Interviewer: The target is SynChlorMet cassette protein ScmD from Methanomicrobiaceae: MTNADIKPVQNPQIIFREEFDDWAILFDPDTGEAYGLNPTGAWVWKLLDGKNSIEEICESIRGAFSDVPAGSPAEITTFIDELVEKGFAGQDVTPHGTG

The starting nanobody, numbered sequentially along its chain, is: EVQLVESGGGLVQAGGSLRLFCAASGFTVVDDDLAWLRQAPGKRREWVALIYPDGSIYYADSVKDRFTISRDNAKNTVSLQMNSLKPEDTAIYFCARPISRFMFLWGQGTQVTVSS

In silico complex, binder last:
Amino acid sequence: MTNADIKPVQNPQIIFREEFDDWAILFDPDTGEAYGLNPTGAWVWKLLDGKNSIEEICESIRGAFSDVPAGSPAEITTFIDELVEKGFAGQDVTPHGTG
Amino acid sequence: EVQLVESGGGLVQAGGSLRLFCAASGFTVVDDDLAWLRQAPGKRREWVALIYPDGSIYYADSVKDRFTISRDNAKNTVSLQMNSLKPEDTAIYFCARPISRFMFLWGQGTQVTVSS
Repeated sequence: MTNADIKPVQNPQIIFREEFDDWAILFDPDTGEAYGLNPTGAWVWKLLDGKNSIEEICESIRGAFSDVPAGSPAEITTFIDELVEKGFAGQDVTPHGTG
Repeated sequence: EVQLVESGGGLVQAGGSLRLFCAASGFTVVDDDLAWLRQAPGKRREWVALIYPDGSIYYADSVKDRFTISRDNAKNTVSLQMNSLKPEDTAIYFCARPISRFMFLWGQGTQVTVSS
């Protein structure tokens, strides 16, 4: 259950490779799983630093992608929940800005 | 475990045709969105075609009327028929399953090279 006060954080073992076309790849070297991210997804991933709430992530994307749909808070929440389910991110209910 | 395996790539003369196939395992193609993406040398990755469970289809403007995406539920595959090929269609083509608005599962890709 996602809480609006949750500040998601990347699993540090996941490899992120941003392409020059702003698309990106997430890769788990332990499982061999790889997933593609479009440019908006790559931006969300970069904000999973344990310091940004879902609402703050949504605000950041709207500022960065004003001419392109950034996705709704519900869509961003769904994406983060998928990352957590796959072990690519975690949820932190307390602010810990250091990892 | 979900897997997508592309095949059917190769060298073809401009004006020719080629059909790509994507074999899916771990899920059924009838129940999910499926897409083709491509990346040409030095170019941005772009979506090419998308097919939804209800049969709705979208194509990028650059391939509209030349490419056809279709689904074979019996073989659990999706295919891309590419007609009137141009050198600018040269790219690695990826079969993709959208997981969310932002994230996709991709196969390893298949190379298509269109010679003049």

All structures and outcomes here are computed predictions, not experimental findings.

What does binder Ser100→Thr do in the CDR3 loop, where serine only grazes target Phe79?

Designer: Predicted affinity increases, making this the current lead. Threonine rests against target Phe79 and Glu82, so its extra methyl group probably fills space beside their helix.

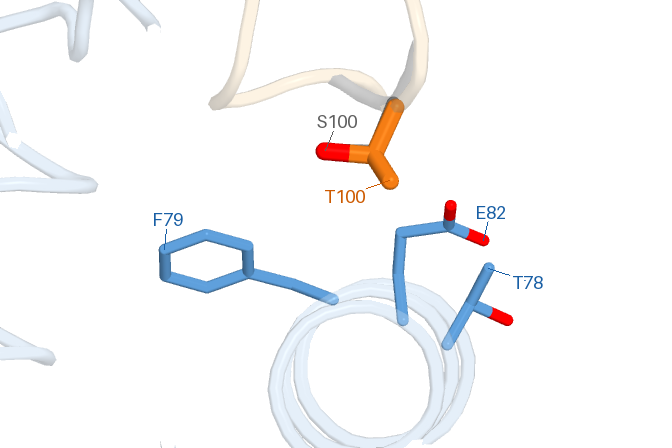
Binder Ser100→Thr, with the old side chain gray, the new one orange, and target Thr78, Phe79 and Glu82 blue. The close-ups each come from a single predicted structure, whose polar contacts are dashed; the discussion ignores those that don't recur across predictions.

Interviewer: And binder Phe104→Asn? The phenylalanine touches target Trp23, Leu37 and Asn38, and shares a backbone hydrogen bond with Gly36.

Designer: The calculation strongly disfavors it and finds no reliable binding position. A small polar amide probably cannot replace a broad ring on this largely nonpolar patch.

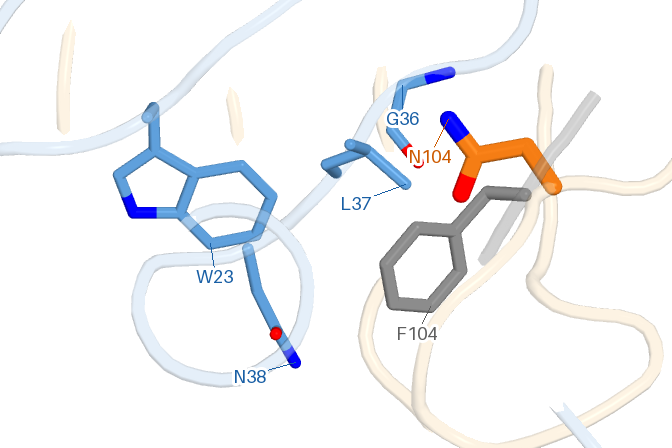
Binder Phe104→Asn beside target Trp23, Gly36, Leu37 and Asn38.

Interviewer: What about binder Phe102→Leu with Met103→Phe? Phe102 contacts target Asn38, Thr40, Gly41, Glu75, Ile76 and Phe79, while Met103 meets target Tyr35, Leu37, Phe79, Glu82 and Lys86.

Designer: This is a poorer predicted binder. Leu102 keeps a backbone hydrogen bond with target Asn38 but no longer reaches Ile76, while Phe103 adds target Leu83. Leucine may underfill its pocket, though either substitution could be responsible.

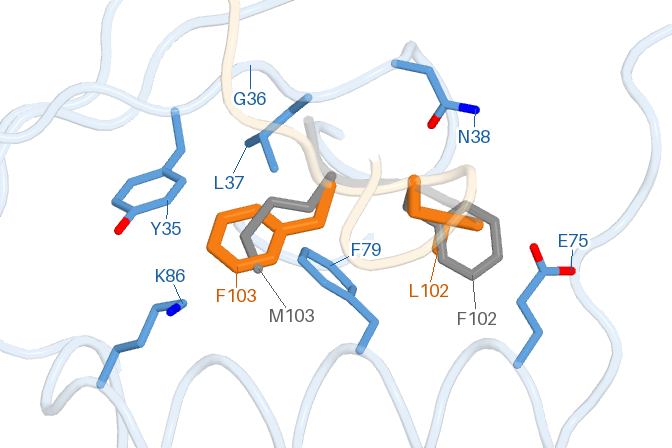
Binder Phe102→Leu and Met103→Phe near target Tyr35, Leu37, Asn38 and Phe79.

Interviewer: Suppose binder Met103→Phe comes with Arg101→His instead? Arg101 forms a salt bridge with target Glu75, and its backbone hydrogen-bonds to target Asn38.

Designer: That design ranks far lower, with no dependable model of the complex. Histidine is shorter and mostly uncharged, so it probably forfeits the salt bridge, but the bulkier Phe103 may contribute too.

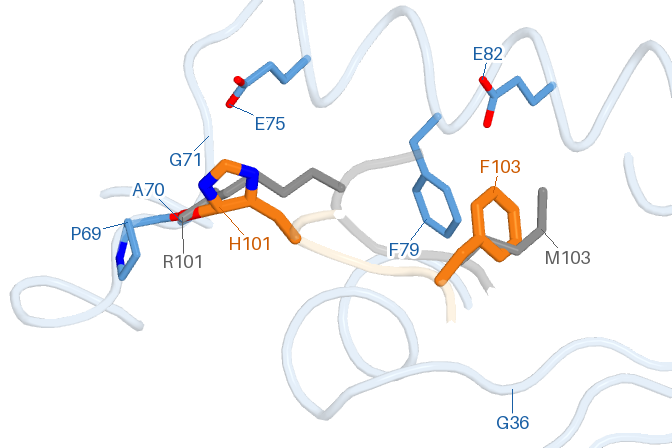
Binder Met103→Phe and Arg101→His near target Gly36, Glu75, Phe79 and Glu82.

Interviewer: How do binder Asp32→Trp, Leu34→Met, Pro53→Arg and Ile99→Leu fare together? Only Ile99 has steady contacts, with target Tyr35 and Glu82.

Designer: The calculation favors them, and all four enter the current lead. Leu99 keeps the same partners, and the other three still make no lasting contact. Binder Thr100 gains target Thr78, while binder Met103 loses target Glu82. These small shifts neither explain the gain nor single out a substitution.

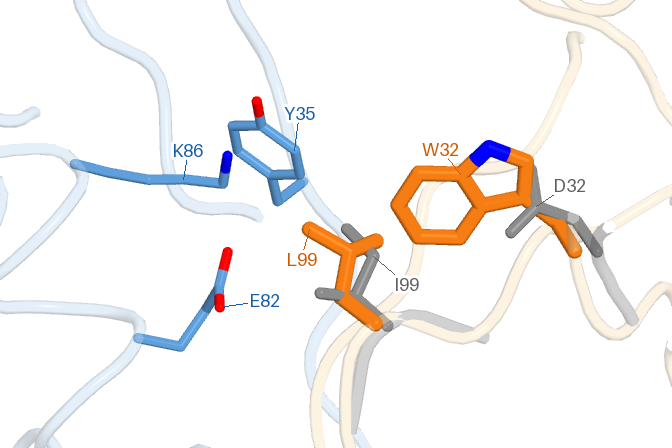
Binder Ile99→Leu and Asp32→Trp, with target Tyr35, Glu82 and Lys86.

Interviewer: What happens with binder Tyr58→Asp, at a CDR2 position without steady target contact?

Designer: Predicted affinity is about the same, so the current lead stays. Asp58 finds no partner either, which may be why the new charge is tolerated. Elsewhere, binder Arg44 gains a salt bridge to target Asp22, without evident benefit.

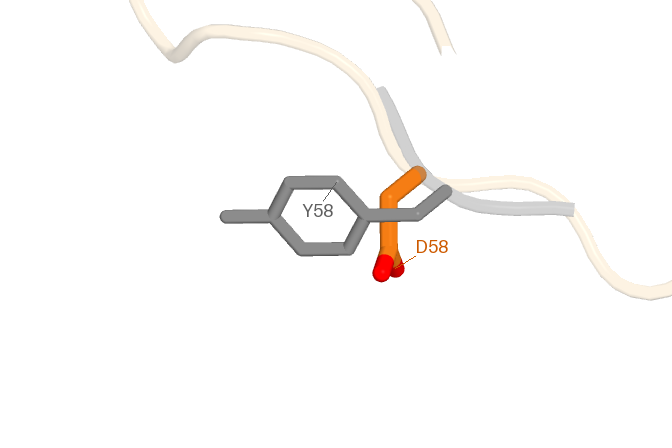
Binder Tyr58→Asp, with no target residue close enough to draw.

Interviewer: And binder Val30→Ser in CDR1 with Ile57→Thr in CDR2? Neither original residue consistently touches the target.

Designer: The design ranks about level and is not carried forward. Both polar replacements also lack steady contacts, consistent with their having little effect.

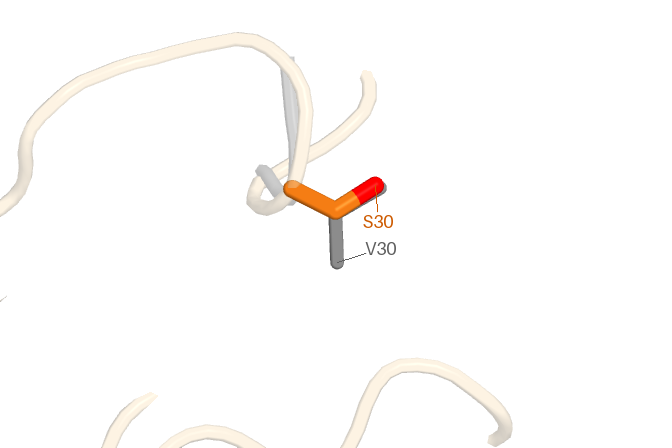
Binder Val30→Ser, with no target residue in drawing range.

Interviewer: Consider binder Leu99→Gly, Thr100→Ser, Arg101→Asn and Leu105→Ala. On the target, both leucines touch Tyr35, Leu99 also meets Glu82, the threonine lies against Thr78, Phe79 and Glu82, and the arginine engages Asn38 and Glu75.

Designer: By the model, this design is far less likely to bind, and its placement is uncertain. Every side chain shrinks, a positive charge disappears, and glycine may loosen the loop. Any of these could contribute.

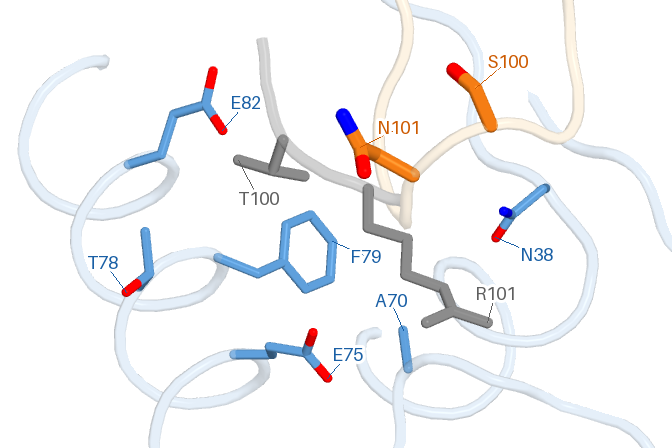
Binder Arg101→Asn and Thr100→Ser near target Asn38, Glu75, Phe79 and Glu82.

Interviewer: What of binder Ile57→Thr with Pro98→Leu? Neither old residue has a steady target partner.

Designer: This is a better predicted binder, and both substitutions join the current lead. Neither new residue makes steady contact, although binder Trp106 trades target Trp23 for Ile25, and binder Phe104 loses target Asn38. The contacts offer no clear explanation. Removing proline's backbone constraint might help CDR3 settle, and Thr57 appears in an earlier neutral design, but no design isolates Leu98.

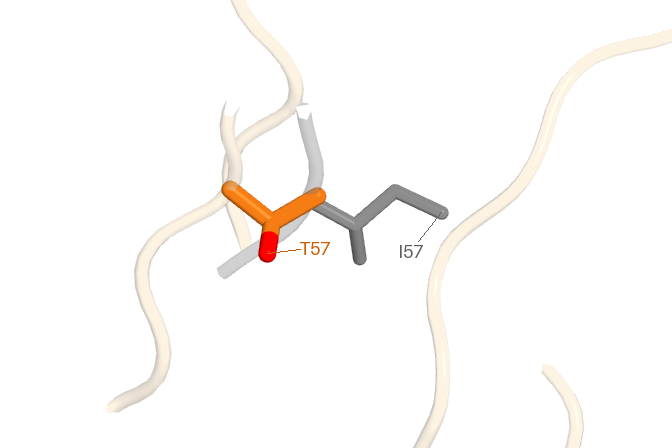
Binder Ile57→Thr, with no target residue near enough to show.

Interviewer: How about binder Val30→Ala, Thr57→Leu, Thr100→Ser and Phe104→Met? The first two lack steady contacts. Thr100 touches target Thr78, Phe79 and Glu82, and Phe104 covers target Trp23, Gly36 and Leu37.

Designer: Predicted affinity decreases sharply. Ala30 and Leu57 remain without partners, and Ser100 only brushes target Phe79 and Glu82. Met104 keeps the backbone bond to target Gly36 but loses Leu37. Thinner packing at both CDR3 positions is a plausible cause, though their effects cannot be separated.

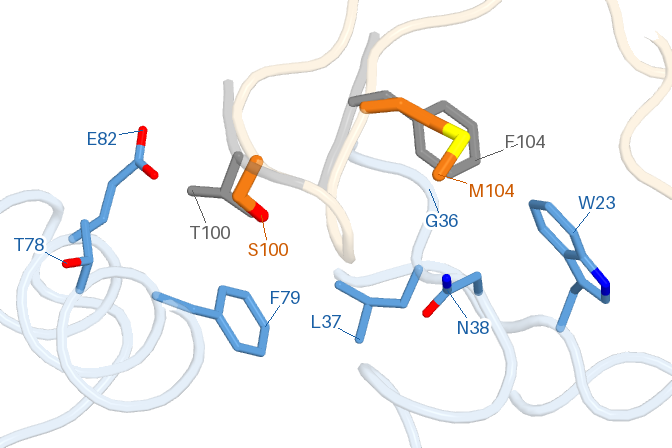
Binder Phe104→Met and Thr100→Ser near target Trp23, Leu37, Phe79 and Glu82.

Interviewer: And binder Phe104→Leu alone, replacing the ring over target Trp23, Gly36 and Leu37?

Designer: It ranks far lower. Leucine still touches target Trp23 and keeps the backbone bond, but loses the packing against Gly36 and Leu37. Hydrophobicity alone therefore seems insufficient, and this patch probably needs the ring's reach and flat face.

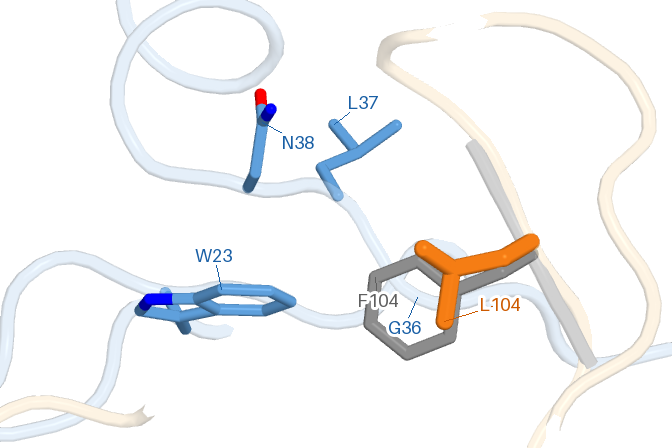
Binder Phe104→Leu beside target Trp23, Gly36, Leu37 and Asn38.

Interviewer: What follows from binder Val30→Ser with Tyr52→Glu, where neither old residue steadily meets the target?

Designer: The calculation has no clear preference, so the current lead stands. Neither replacement gains a contact, suggesting that these CDR1 and CDR2 positions contribute little directly.

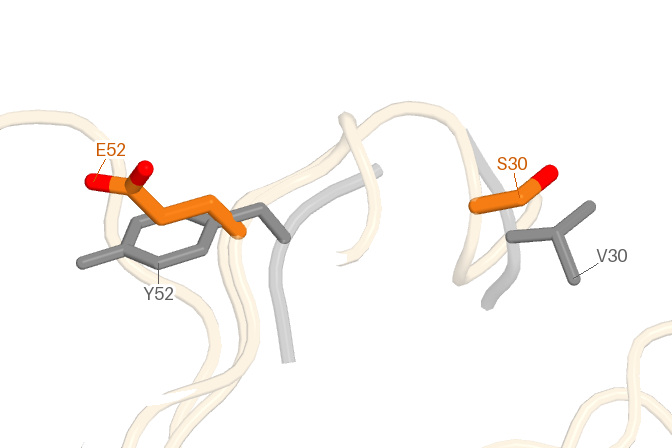
Binder Val30→Ser and Tyr52→Glu, with no target residue close enough to draw.

Interviewer: Take binder Phe102→Gln with Leu105→Phe. Phe102 sits among target Asn38, Thr40, Gly41, Glu75, Ile76 and Phe79, and Leu105 leans on target Tyr35.

Designer: The pair is less likely to bind, by the model. Gln102 keeps its backbone bond but loses target Glu75 and Ile76, while Phe105 only skims target Ala34 and Tyr35. Like leucine at 102, glutamine may leave the pocket incompletely filled, though a poorer fit at 105 could also matter.

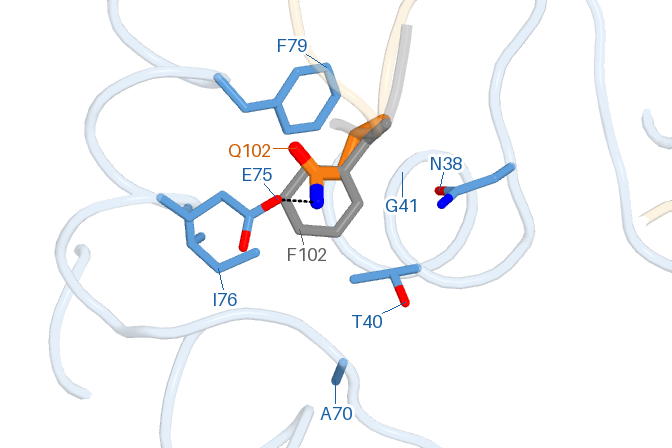
Binder Phe102→Gln among target Asn38, Thr40, Gly41, Glu75, Ile76 and Phe79.

Interviewer: What does binder Met103→Asp do? The methionine now lies against target Tyr35, Leu37, Phe79, Leu83 and Lys86.

Designer: It gives a much poorer predicted binder, with no trustworthy bound arrangement. Despite target Lys86, this pocket is mostly hydrophobic. Burying a short, charged side chain probably costs its favorable interactions with water and leaves space unfilled.

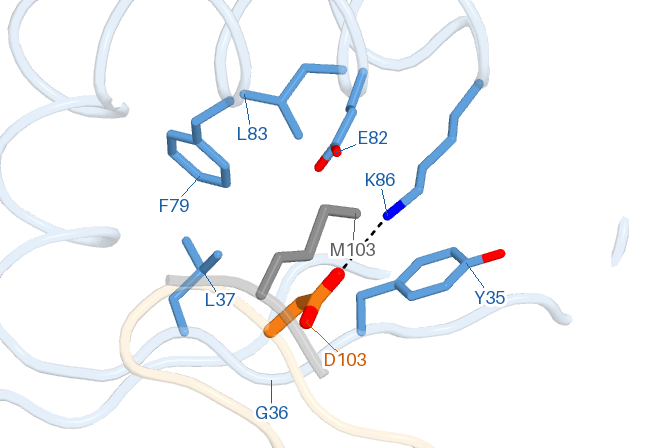
Binder Met103→Asp among target Tyr35, Leu37, Phe79, Leu83 and Lys86.

Interviewer: And binder Phe102→Tyr with Phe104→Leu? The first ring occupies the pocket by target Ile76 and Phe79, and the second covers target Trp23, Gly36 and Leu37.

Designer: This design is strongly disfavored by the calculation. Tyr102 retains all of phenylalanine's contacts, whereas Leu104 loses target Trp23 and Leu37. Leu104 alone already causes a large predicted drop, so it could account for this one, leaving tyrosine's effect unresolved.

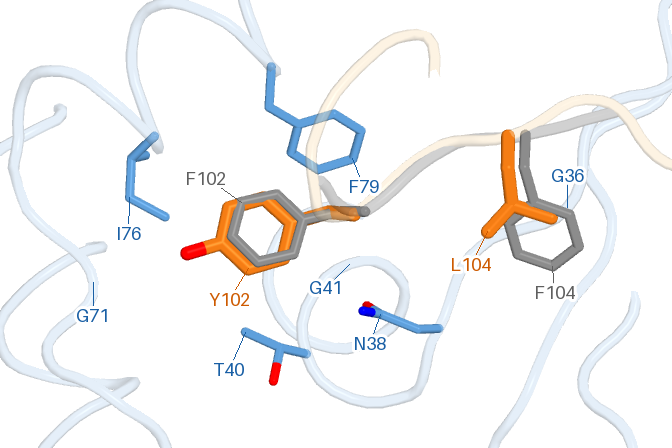
Binder Phe102→Tyr and Phe104→Leu near target Gly36, Asn38, Ile76 and Phe79.

Interviewer: How does binder Thr100→His with Arg101→Tyr compare? Thr100 touches target Thr78, Phe79 and Glu82, while Arg101 bonds to target Asn38 and pairs with Glu75.

Designer: Predicted affinity decreases steeply. His100 hydrogen-bonds to the backbone of target Glu75 and keeps Thr78 and Phe79, but loses Glu82. Tyr101 makes only glancing contact with target Asn38, Pro69 and Glu75. Losing arginine's salt bridge and backbone bond may outweigh the new hydrogen bond, though neither substitution is isolated.

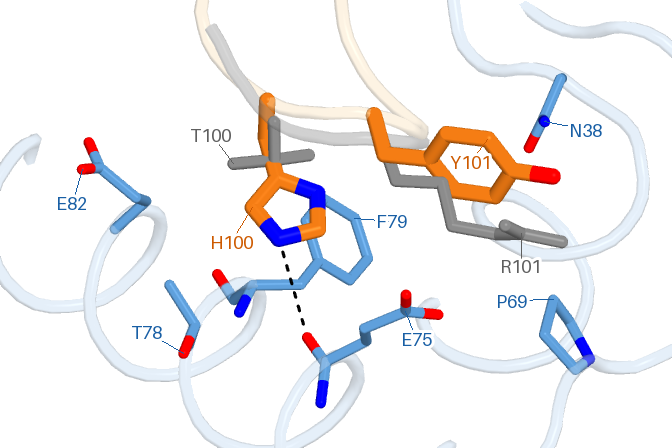
Binder Thr100→His and Arg101→Tyr near target Asn38, Glu75, Thr78 and Phe79.

Interviewer: Which design ranks highest overall?

Designer: The current lead, carrying binder Asp32→Trp, Leu34→Met, Pro53→Arg, Ile57→Thr, Pro98→Leu, Ile99→Leu and Ser100→Thr. It is a far better predicted binder than the starting nanobody, with moderate confidence in its modelled interface.

Its sequence is: EVQLVESGGGLVQAGGSLRLFCAASGFTVVDWDMAWLRQAPGKRREWVALIYRDGSTYYADSVKDRFTISRDNAKNTVSLQMNSLKPEDTAIYFCARLLTRFMFLWGQGTQVTVSS

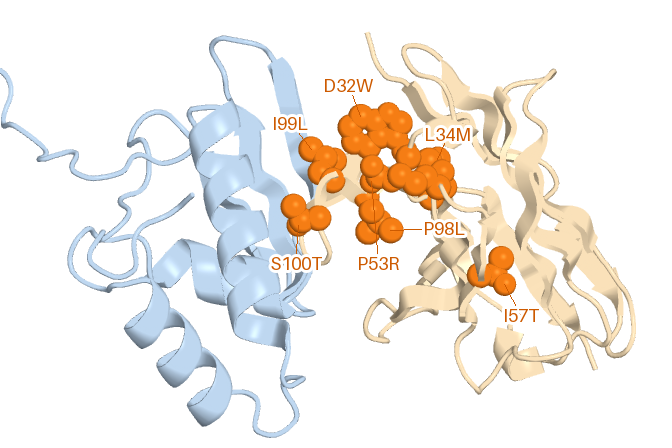
The whole final complex, with the target pale blue, the binder pale orange, and side chains that differ from the start as orange spheres.

Interviewer: What does this target want from a binder?

Designer: The predictions favor an interface carried by CDR3, with binder positions 102 and 104 hydrogen-bonding backbone to backbone with target Asn38 and Gly36. Those bonds survive in several lower-ranked designs, so side-chain fit appears to matter as well.

The clearest preferences come from single substitutions. They favor phenylalanine at binder position 104 over target Trp23 and Leu37, nonpolar methionine at 103 in the pocket by target Phe79 and Leu83, and threonine over serine at 100 against the helix. Combined substitutions suggest, less firmly, an aromatic ring at 102, arginine at 101 for target Glu75, and aliphatic side chains at 99 and 105 against target Tyr35.

The modelled framework adds support, with binder Gln39, Arg44 and Arg45 meeting the acidic patch of target Glu19, Asp21 and Asp22, and binder Trp47 and Trp106 lying against the target's strands. No design varies those positions.

The predictions argue against smaller, nonaromatic residues at 104, a negative charge at 103, and trimming several CDR3 side chains at once. Every design lacking Arg101 also ranks far lower. The apparent room for variation lies away from the interface, at binder positions such as 30, 52 and 58.